# Mutational analysis of a minibinder against a DUF4442 domain-containing protein

Target sequence: MTEKSMLQKVYAQVDKLPTPLKTRAFTLLFGRAVKYFKTSGLKFEWIEPNHSIVVIKNRPTVQNHIGTVHAVAMIMIAESATGALVGLNVPANAIPVIKRMEVDYRKRAAGDMKAEAMLTQEQITMMQTEERGEVDVAVTITDGESKEPIFVRAIWAWTPKRKG

Starting minibinder (82 residues): DDDDEDEAIEAAVKKFDKKGVKKFAKRVLKIFKLLLELDDDDDADEDFEFLIELVKKLMKKQGMPTKDFDKKVKDIKKKHRR

Predicted starting complex, target first:
Amino acid sequence: MTEKSMLQKVYAQVDKLPTPLKTRAFTLLFGRAVKYFKTSGLKFEWIEPNHSIVVIKNRPTVQNHIGTVHAVAMIMIAESATGALVGLNVPANAIPVIKRMEVDYRKRAAGDMKAEAMLTQEQITMMQTEERGEVDVAVTITDGESKEPIFVRAIWAWTPKRKG
Amino acid sequence: DDDDEDEAIEAAVKKFDKKGVKKFAKRVLKIFKLLLELDDDDDADEDFEFLIELVKKLMKKQGMPTKDFDKKVKDIKKKHRR
């Protein structure tokens, strides 16, 4: 890949920083591109092209009426963790969009929550070589008791930018 | 509050000598330019304040003047607004 998207250019610069600065800087940069990420108070705990971790603290502003992380905020961490990986890997002229999110709310969540997303090398190669496509990005959501209270399936698509 | 993250950041940058601080300052300026290209919202300056202030803190710790760095930050802001 010879051309880089703005997100990929940003990653290349922050990747040269010590890890705690890298994740903090990427959090700030991603939050400028995705305002709802910033508004939701989300942070990257880890970011590599094949592996991301997004965390949310169980603060009053993101809680439901029973004091746990709001059901939609749980989806937001999943969307952010998976979307960051897609954005880092698709061709520079591609626009990634979420195509489908499926959620099963299986157990009551407790405490802070994390979304951990992974891409296989095969998926990365496909995203880097195909001008358009779809990818099911593996993501696991855990709560403050290290349990998996929800299941999320996140399918992203990418298509070339429209020609003028 | 992100006290643990702040402590990890302080530990990571504590090792920088003058040469390391210069490299870090250049990196922050490059990041700043990229951030302004992403979004020119006035709120973006608050997001940057963390990195800018960290560079200046390290420069002061090494006995380096911050005047030239401050000017470069201002110049980047002016060029972007045009």

The site on the target, a DUF4442 domain-containing protein, is largely helical. It combines nonpolar residues (M6, V10, L17, P18, P20, L21, L28, L29) with polar Q13 and many basic side chains, including K16, R24, R32, K35, K43 and K57. The binder faces it with three helices and their loops. All structures and binding effects described here are computational predictions, not laboratory measurements.

Each round is compared with the working design, the best so far. Target residues are labelled as such, and all others belong to the binder.

## Round 1: E5L

E5L, in helix 1, weakens the modelled interaction. The glutamate forms a salt bridge with target R24, whereas leucine lies against target P20 and cannot pair with a charge. The nonpolar contact apparently does not compensate for the lost bridge, and E5 stays.

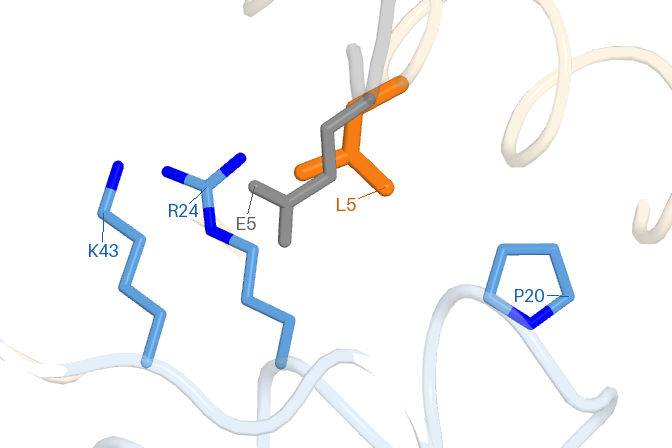
E5L beside target P20, R24 and K43, with the old side chain gray, the new one orange and target residues blue. Throughout, dashed lines are the polar contacts of just the one model drawn; the text goes by what most predictions agree on, which may be fewer bonds.

## Round 2: L35E and L36R

With L35E and L36R in helix 2, the design is far less likely to bind, by the model. L35 rests on target L29 and R32 and makes a backbone hydrogen bond to the latter. E35 forms salt bridges with target R32 and K35 but gives up both the hydrogen bond and the leucine contact. Position 36 goes from grazing target R32 to having no consistent partner.

The binder also shifts, and A8 and I9 leave target P20. Charge pairing may be a poor substitute for nonpolar packing here, although the two mutations cannot be separated. Neither is kept.

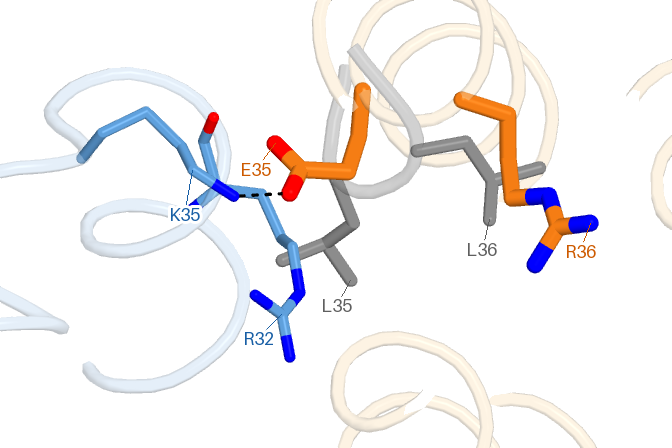
L35E and L36R with target R32 and K35, the old binder superimposed on the new pose.

## Round 3: I9F and R27T

Predicted binding is essentially unchanged by I9F in helix 1 and R27T in helix 2. F9 preserves the isoleucine's contacts with target P20 and L21 and also reaches target R24. T27 still touches target K16 and L17. It loses the arginine's hydrogen bond to target Q13, but also removes a positive charge near target K16. Gains and losses may cancel, and the starting design remains the working design.

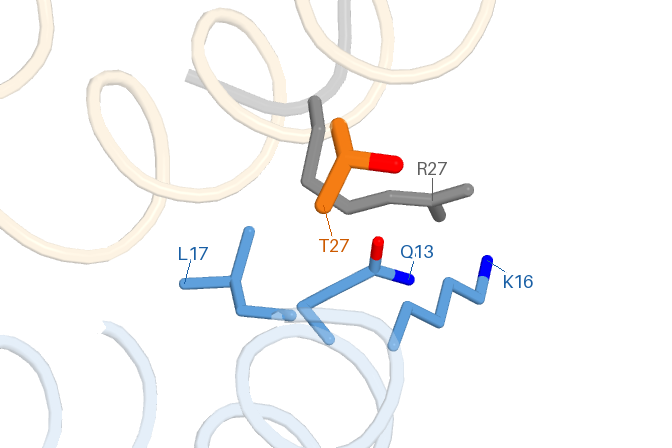
R27T with target Q13, K16 and L17.

## Round 4: A12I and F50L

The modelled interaction gets weaker with A12I in helix 1 and F50L in helix 3. I12 meets the same target prolines as alanine, P18 and P20. F50 lies against target R24, but the smaller leucine holds no lasting target contact. Reduced reach at position 50 is a plausible cause, though A12I may contribute. Both are dropped.

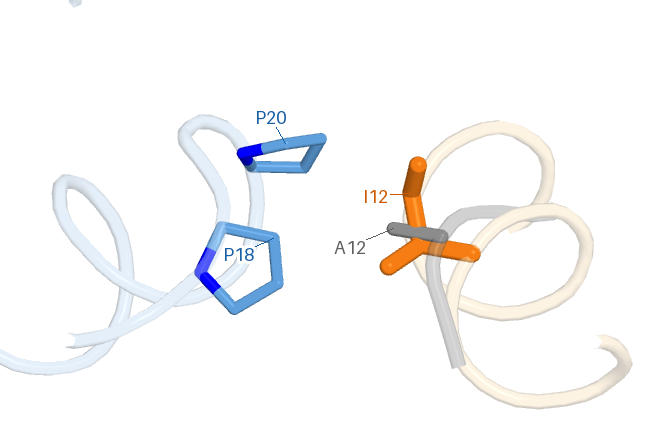
A12I with target P18 and P20.

## Round 5: F24T and L36P

Combining F24T and L36P, both in helix 2, makes binding less likely, by the model. F24 covers target L17 and L21, which the small, polar threonine only brushes. Position 36 stays marginal to target R32, but proline can disturb a helix. Either lost hydrophobic packing or backbone strain could explain the result, and the pair is discarded.

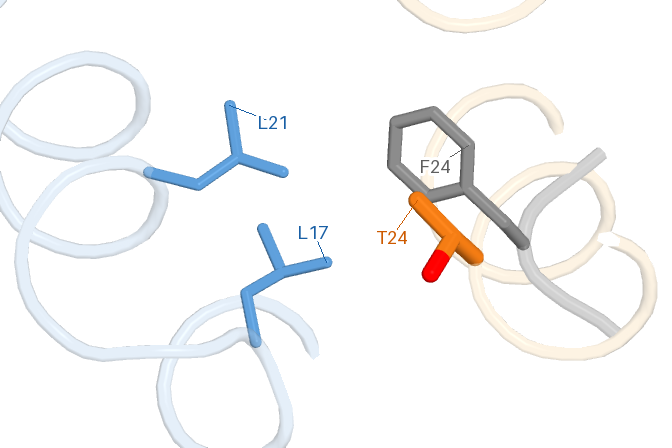
F24T with target L17 and L21.

## Round 6: D1A

D1A, at the binder's N-terminus, leaves the modelled interaction about the same. Aspartate scarcely reaches target K57, while alanine settles against it. The terminal charge thus seems to contribute little, and the mutation is not adopted.

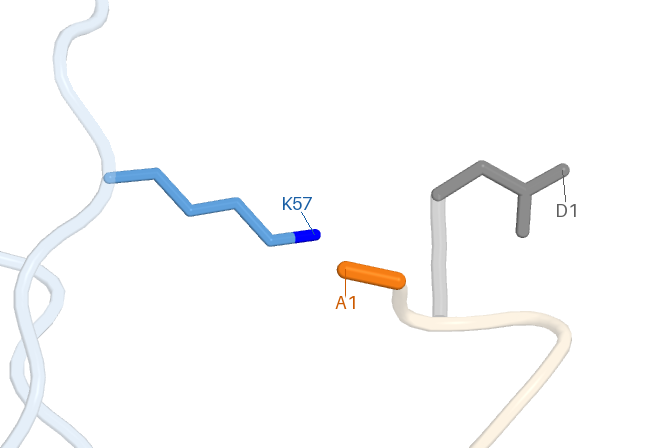
D1A with target K57, the old binder superimposed on the new pose.

## Round 7: A8L and R27K

A design carrying A8L in helix 1 and R27K in helix 2 is less likely to bind, by the model. L8 touches target P20, as alanine does. K27 hydrogen-bonds to target Q13, including its backbone, but lacks the arginine's packing against target K16 and L17. The contacts do not establish which mutation is responsible, and neither is retained.

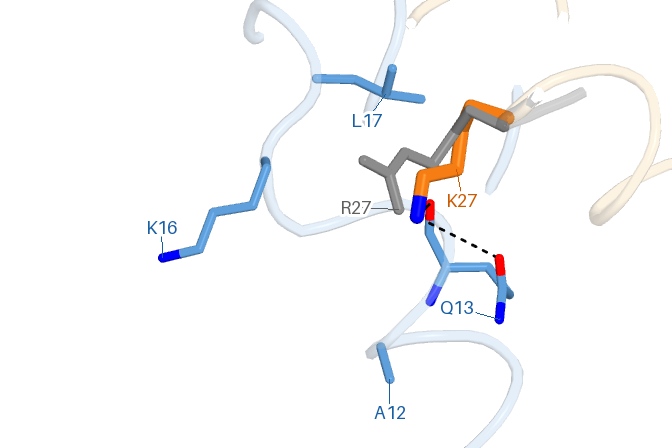
R27K with target A12, Q13, K16 and L17.

## Round 8: E5S and A8V

Two helix 1 mutations, E5S and A8V, together weaken the modelled interaction. Short, neutral serine hardly reaches target R24, so the salt bridge disappears. V8 keeps the contact with target P20 and finds no new partner. The result agrees with round 1 in suggesting a need for an acid at position 5, although the valine may share the cost. The working design stands.

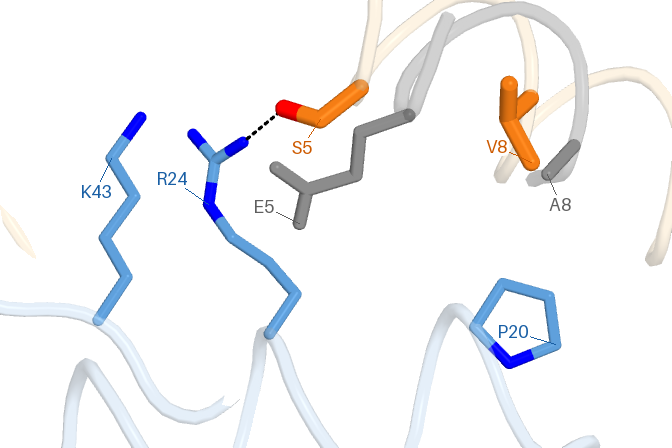
E5S and A8V with target P20, R24 and K43.

## Round 9: E37S and D41I

The model rates binding as less likely after E37S in helix 2 and D41I in the following loop. Both positions are peripheral. Residue 37 skims target M6 before and after, while residue 41 goes from skimming target R32 and K35 to only the arginine. Elsewhere, V13 leaves target L21, and L35 loses its backbone hydrogen bond to target R32. Removing two acids near a basic surface may matter, but the direct contacts explain little. Both mutations are set aside.

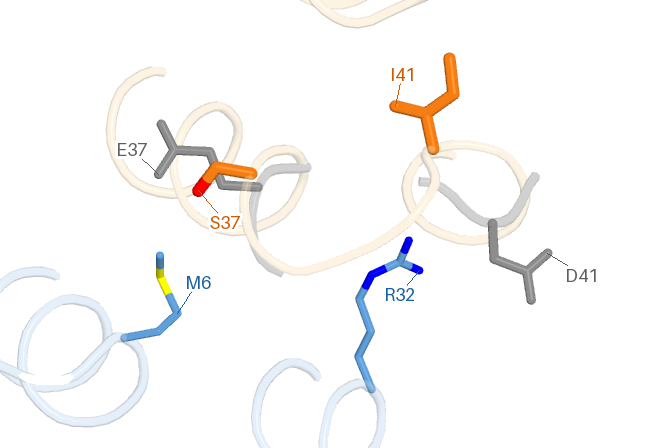
D41I and E37S with target M6 and R32, the old binder superimposed on the new pose.

## Round 10: I9P and L34K

I9P in helix 1 and L34K in helix 2 make the modelled interaction much weaker. P9 still touches target P20 and L21, but the nearby bridge from E5 to target R24 is lost, possibly because proline distorts the helix. L34 packs against target V10 and Q13, whereas lysine only grazes target K9, V10 and L29 and adds positive charge to a basic neighbourhood. Either could be costly, and neither is kept.

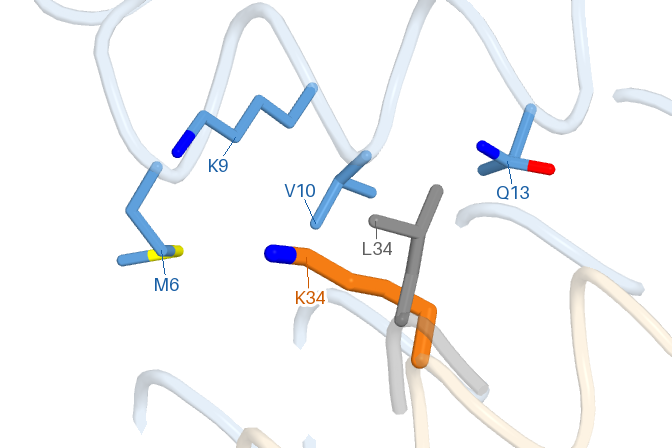
L34K with target M6, K9, V10 and Q13.

## Round 11: D1N and F50W

With D1N at the N-terminus and F50W in helix 3, the modelled interaction gets stronger. N1 is as marginal to target K57 as the aspartate. W50 extends the phenylalanine's contact with target R24 to target L21 and L28, as suits a broad ring over a largely nonpolar patch. Tryptophan is the likelier contributor, consistent with the loss accompanying leucine in round 4, but it is not tested alone. Both mutations enter the working design.

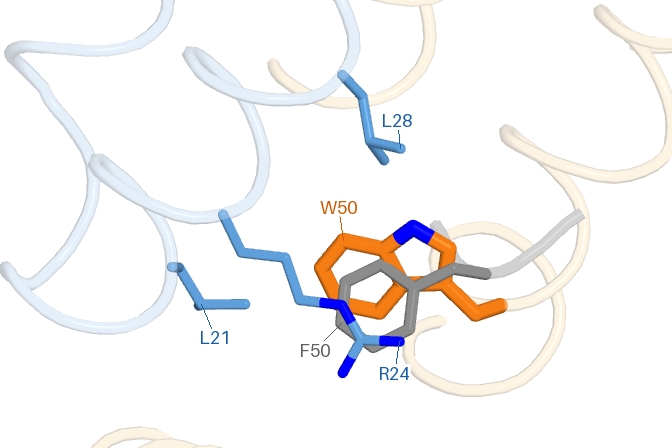
F50W with target L21, R24 and L28.

## Round 12: R27N

Binding is about as likely with R27N in helix 2 as without it, by the model. Asparagine keeps the hydrogen bond to target Q13 and the contact with target K16, but not that with target L17. The arginine's charge is gone, yet K30 now lies near target K16, so repulsion may simply be relocated. R27 stays for this round.

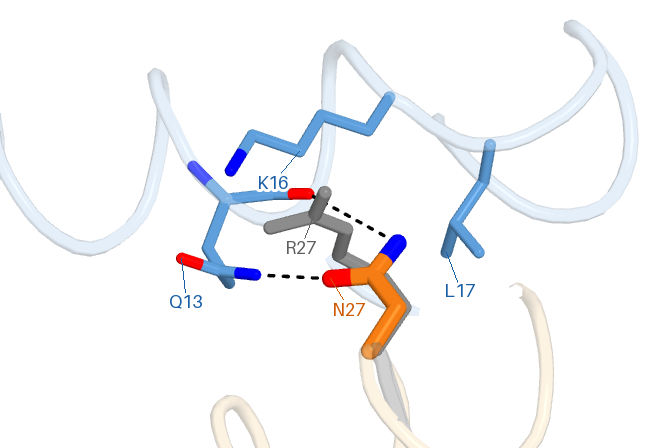
R27N with target Q13, K16 and L17.

## Round 13: R27T and D39G

Pairing R27T in helix 2 with D39G in the following loop makes the design more likely to bind, by the model. As in round 3, threonine packs against target K16 and L17 without the hydrogen bond to target Q13, and K30 approaches target K16. D39 forms salt bridges with target R32 and K35, while glycine has no persistent contact.

These contacts do not account for the gain. Glycine may let the loop settle more favorably, but neither mutation is isolated. Both are carried forward.

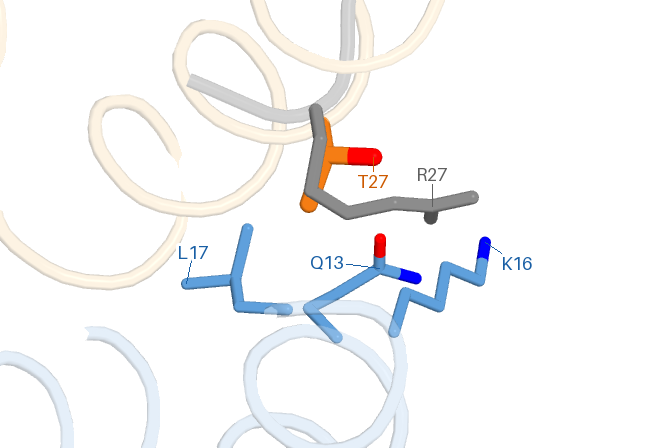
R27T with target Q13, K16 and L17.

## Round 14: D41N

The loop mutation D41N has no clear effect on predicted binding. In the current working design D41 forms a salt bridge with target R32, which neutral asparagine only brushes. D40 gains a backbone hydrogen bond to that arginine, perhaps offsetting the loss. The working design is unchanged.

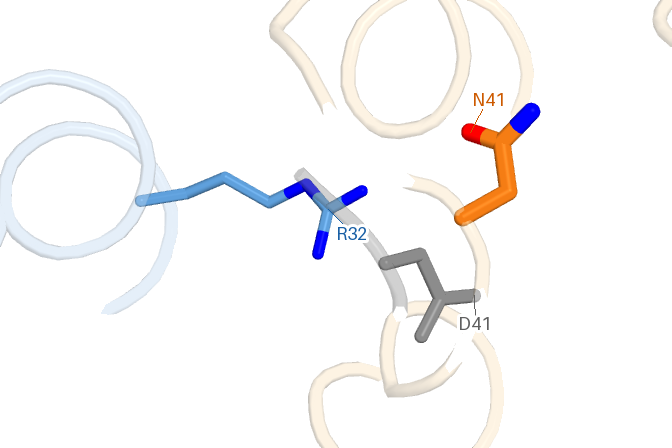
D41N with target R32.

## Round 15: F24V and D40E

F24V in helix 2, with D40E in the loop, weakens the modelled interaction. Valine loses the ring's contact with target L21 and scarcely meets target L17. E40 preserves the aspartate's bridge to target K35 and also touches target R32, while D41 loses its bridge to that arginine. Together with round 5, this suggests that position 24 needs bulk, though both tests include a second mutation. The pair is rejected.

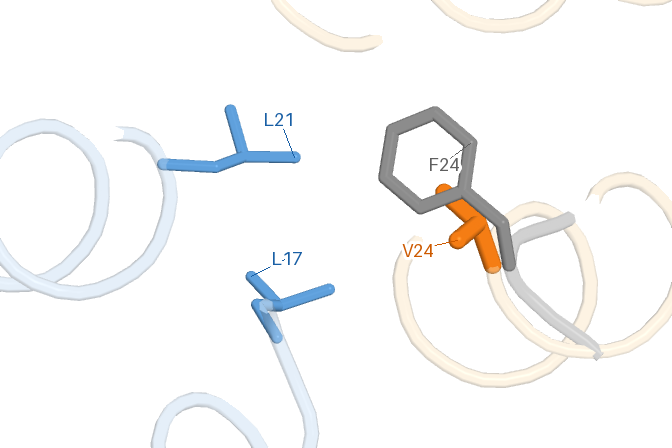
F24V with target L17 and L21.

## Round 16: I9W

By the model, I9W in helix 1 makes binding less likely. Tryptophan has the same partners as isoleucine, target P20 and L21, but E5 loses its bridge to target R24. Since phenylalanine appears tolerated in round 3, the still larger ring may exceed the space available. I9 stays.

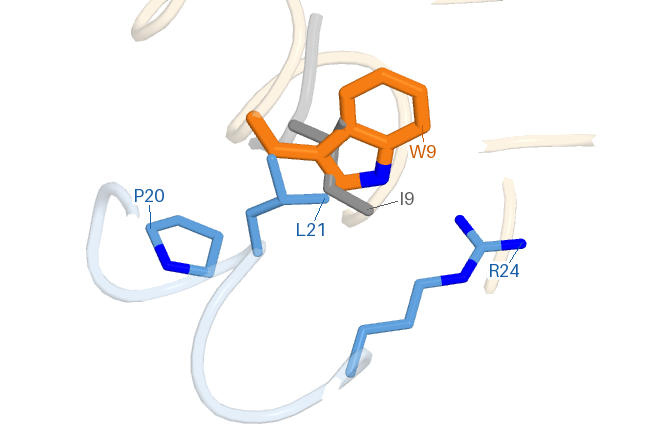
I9W with target P20, L21 and R24.

## Round 17: E5A and L34I

A weaker modelled interaction follows E5A in helix 1 and L34I in helix 2. E5 now bridges both target R24 and K43, and alanine holds neither. I34 keeps the leucine's contacts with target K9 and V10 but loses target Q13. The missing acid fits the earlier results at position 5, although the changed branching at 34 may also count. Neither is adopted.

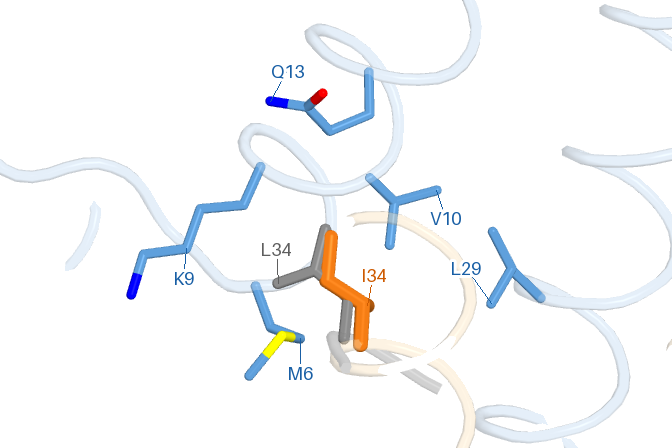
L34I with target M6, K9, V10, Q13 and L29.

## Round 18: L35Y

L35Y, in helix 2, strengthens the modelled interaction. Tyrosine retains the leucine's packing against target L29 and R32 and the backbone hydrogen bond to that arginine, and it also reaches target L28. Nearby, I31 gains contact with target L17. Unlike glutamate in round 2, the ring enlarges the nonpolar contact, which probably explains the gain. L35Y joins the working design.

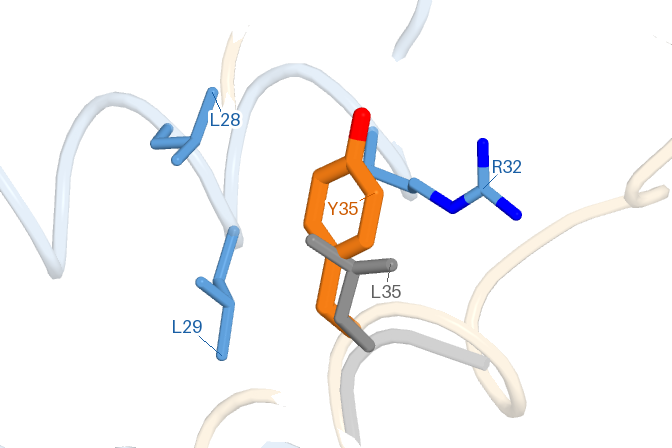
L35Y with target L28, L29 and R32.

## Final design

The best design overall carries D1N, R27T, L35Y, D39G and F50W. By the model, it is far more likely to bind than the starting design, and its interface is predicted with confidence.

Final sequence: NDDDEDEAIEAAVKKFDKKGVKKFAKTVLKIFKLYLELGDDDDADEDFEWLIELVKKLMKKQGMPTKDFDKKVKDIKKKHRR

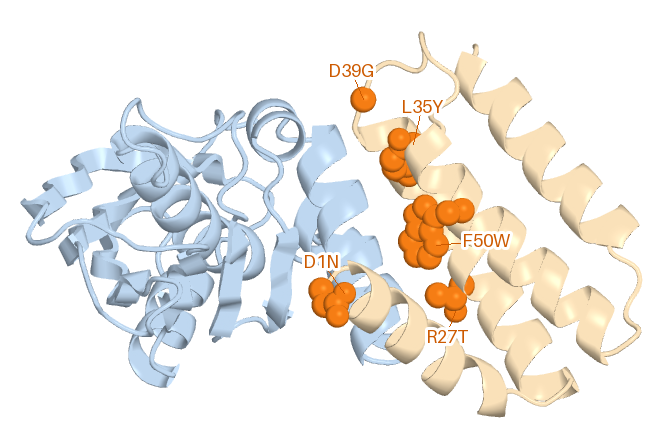
The final complex, with the target pale blue, the binder pale orange and side chains that differ from the start as orange spheres.

## What the predictions favor

The predictions favor broad packing over the target's nonpolar surface: F24 on target L17 and L21, W50 on target L21 and R24, and Y35 on target L28, L29 and R32. Of these rings, only the tyrosine is tested in isolation. Aliphatic side chains complete the interface, with I9 on target P20 and L21, I31 and L34 around target Q13, and L38 on target M6 and L29.

Acids in helix 1 complement the basic edge, particularly E5 beside target R24 and K43. The loop's salt bridges at 39 and 41 appear dispensable, and in the final complex G39 and D40 engage target R32 through backbone hydrogen bonds. Position 27 accepts a small, neutral side chain.

The model disfavors removing the acid at 5 and placing tryptophan at 9. Paired mutations also caution against smaller residues at 24 or 50, larger ones at 8 or 12, charges at 34 or 35, and prolines within the helices.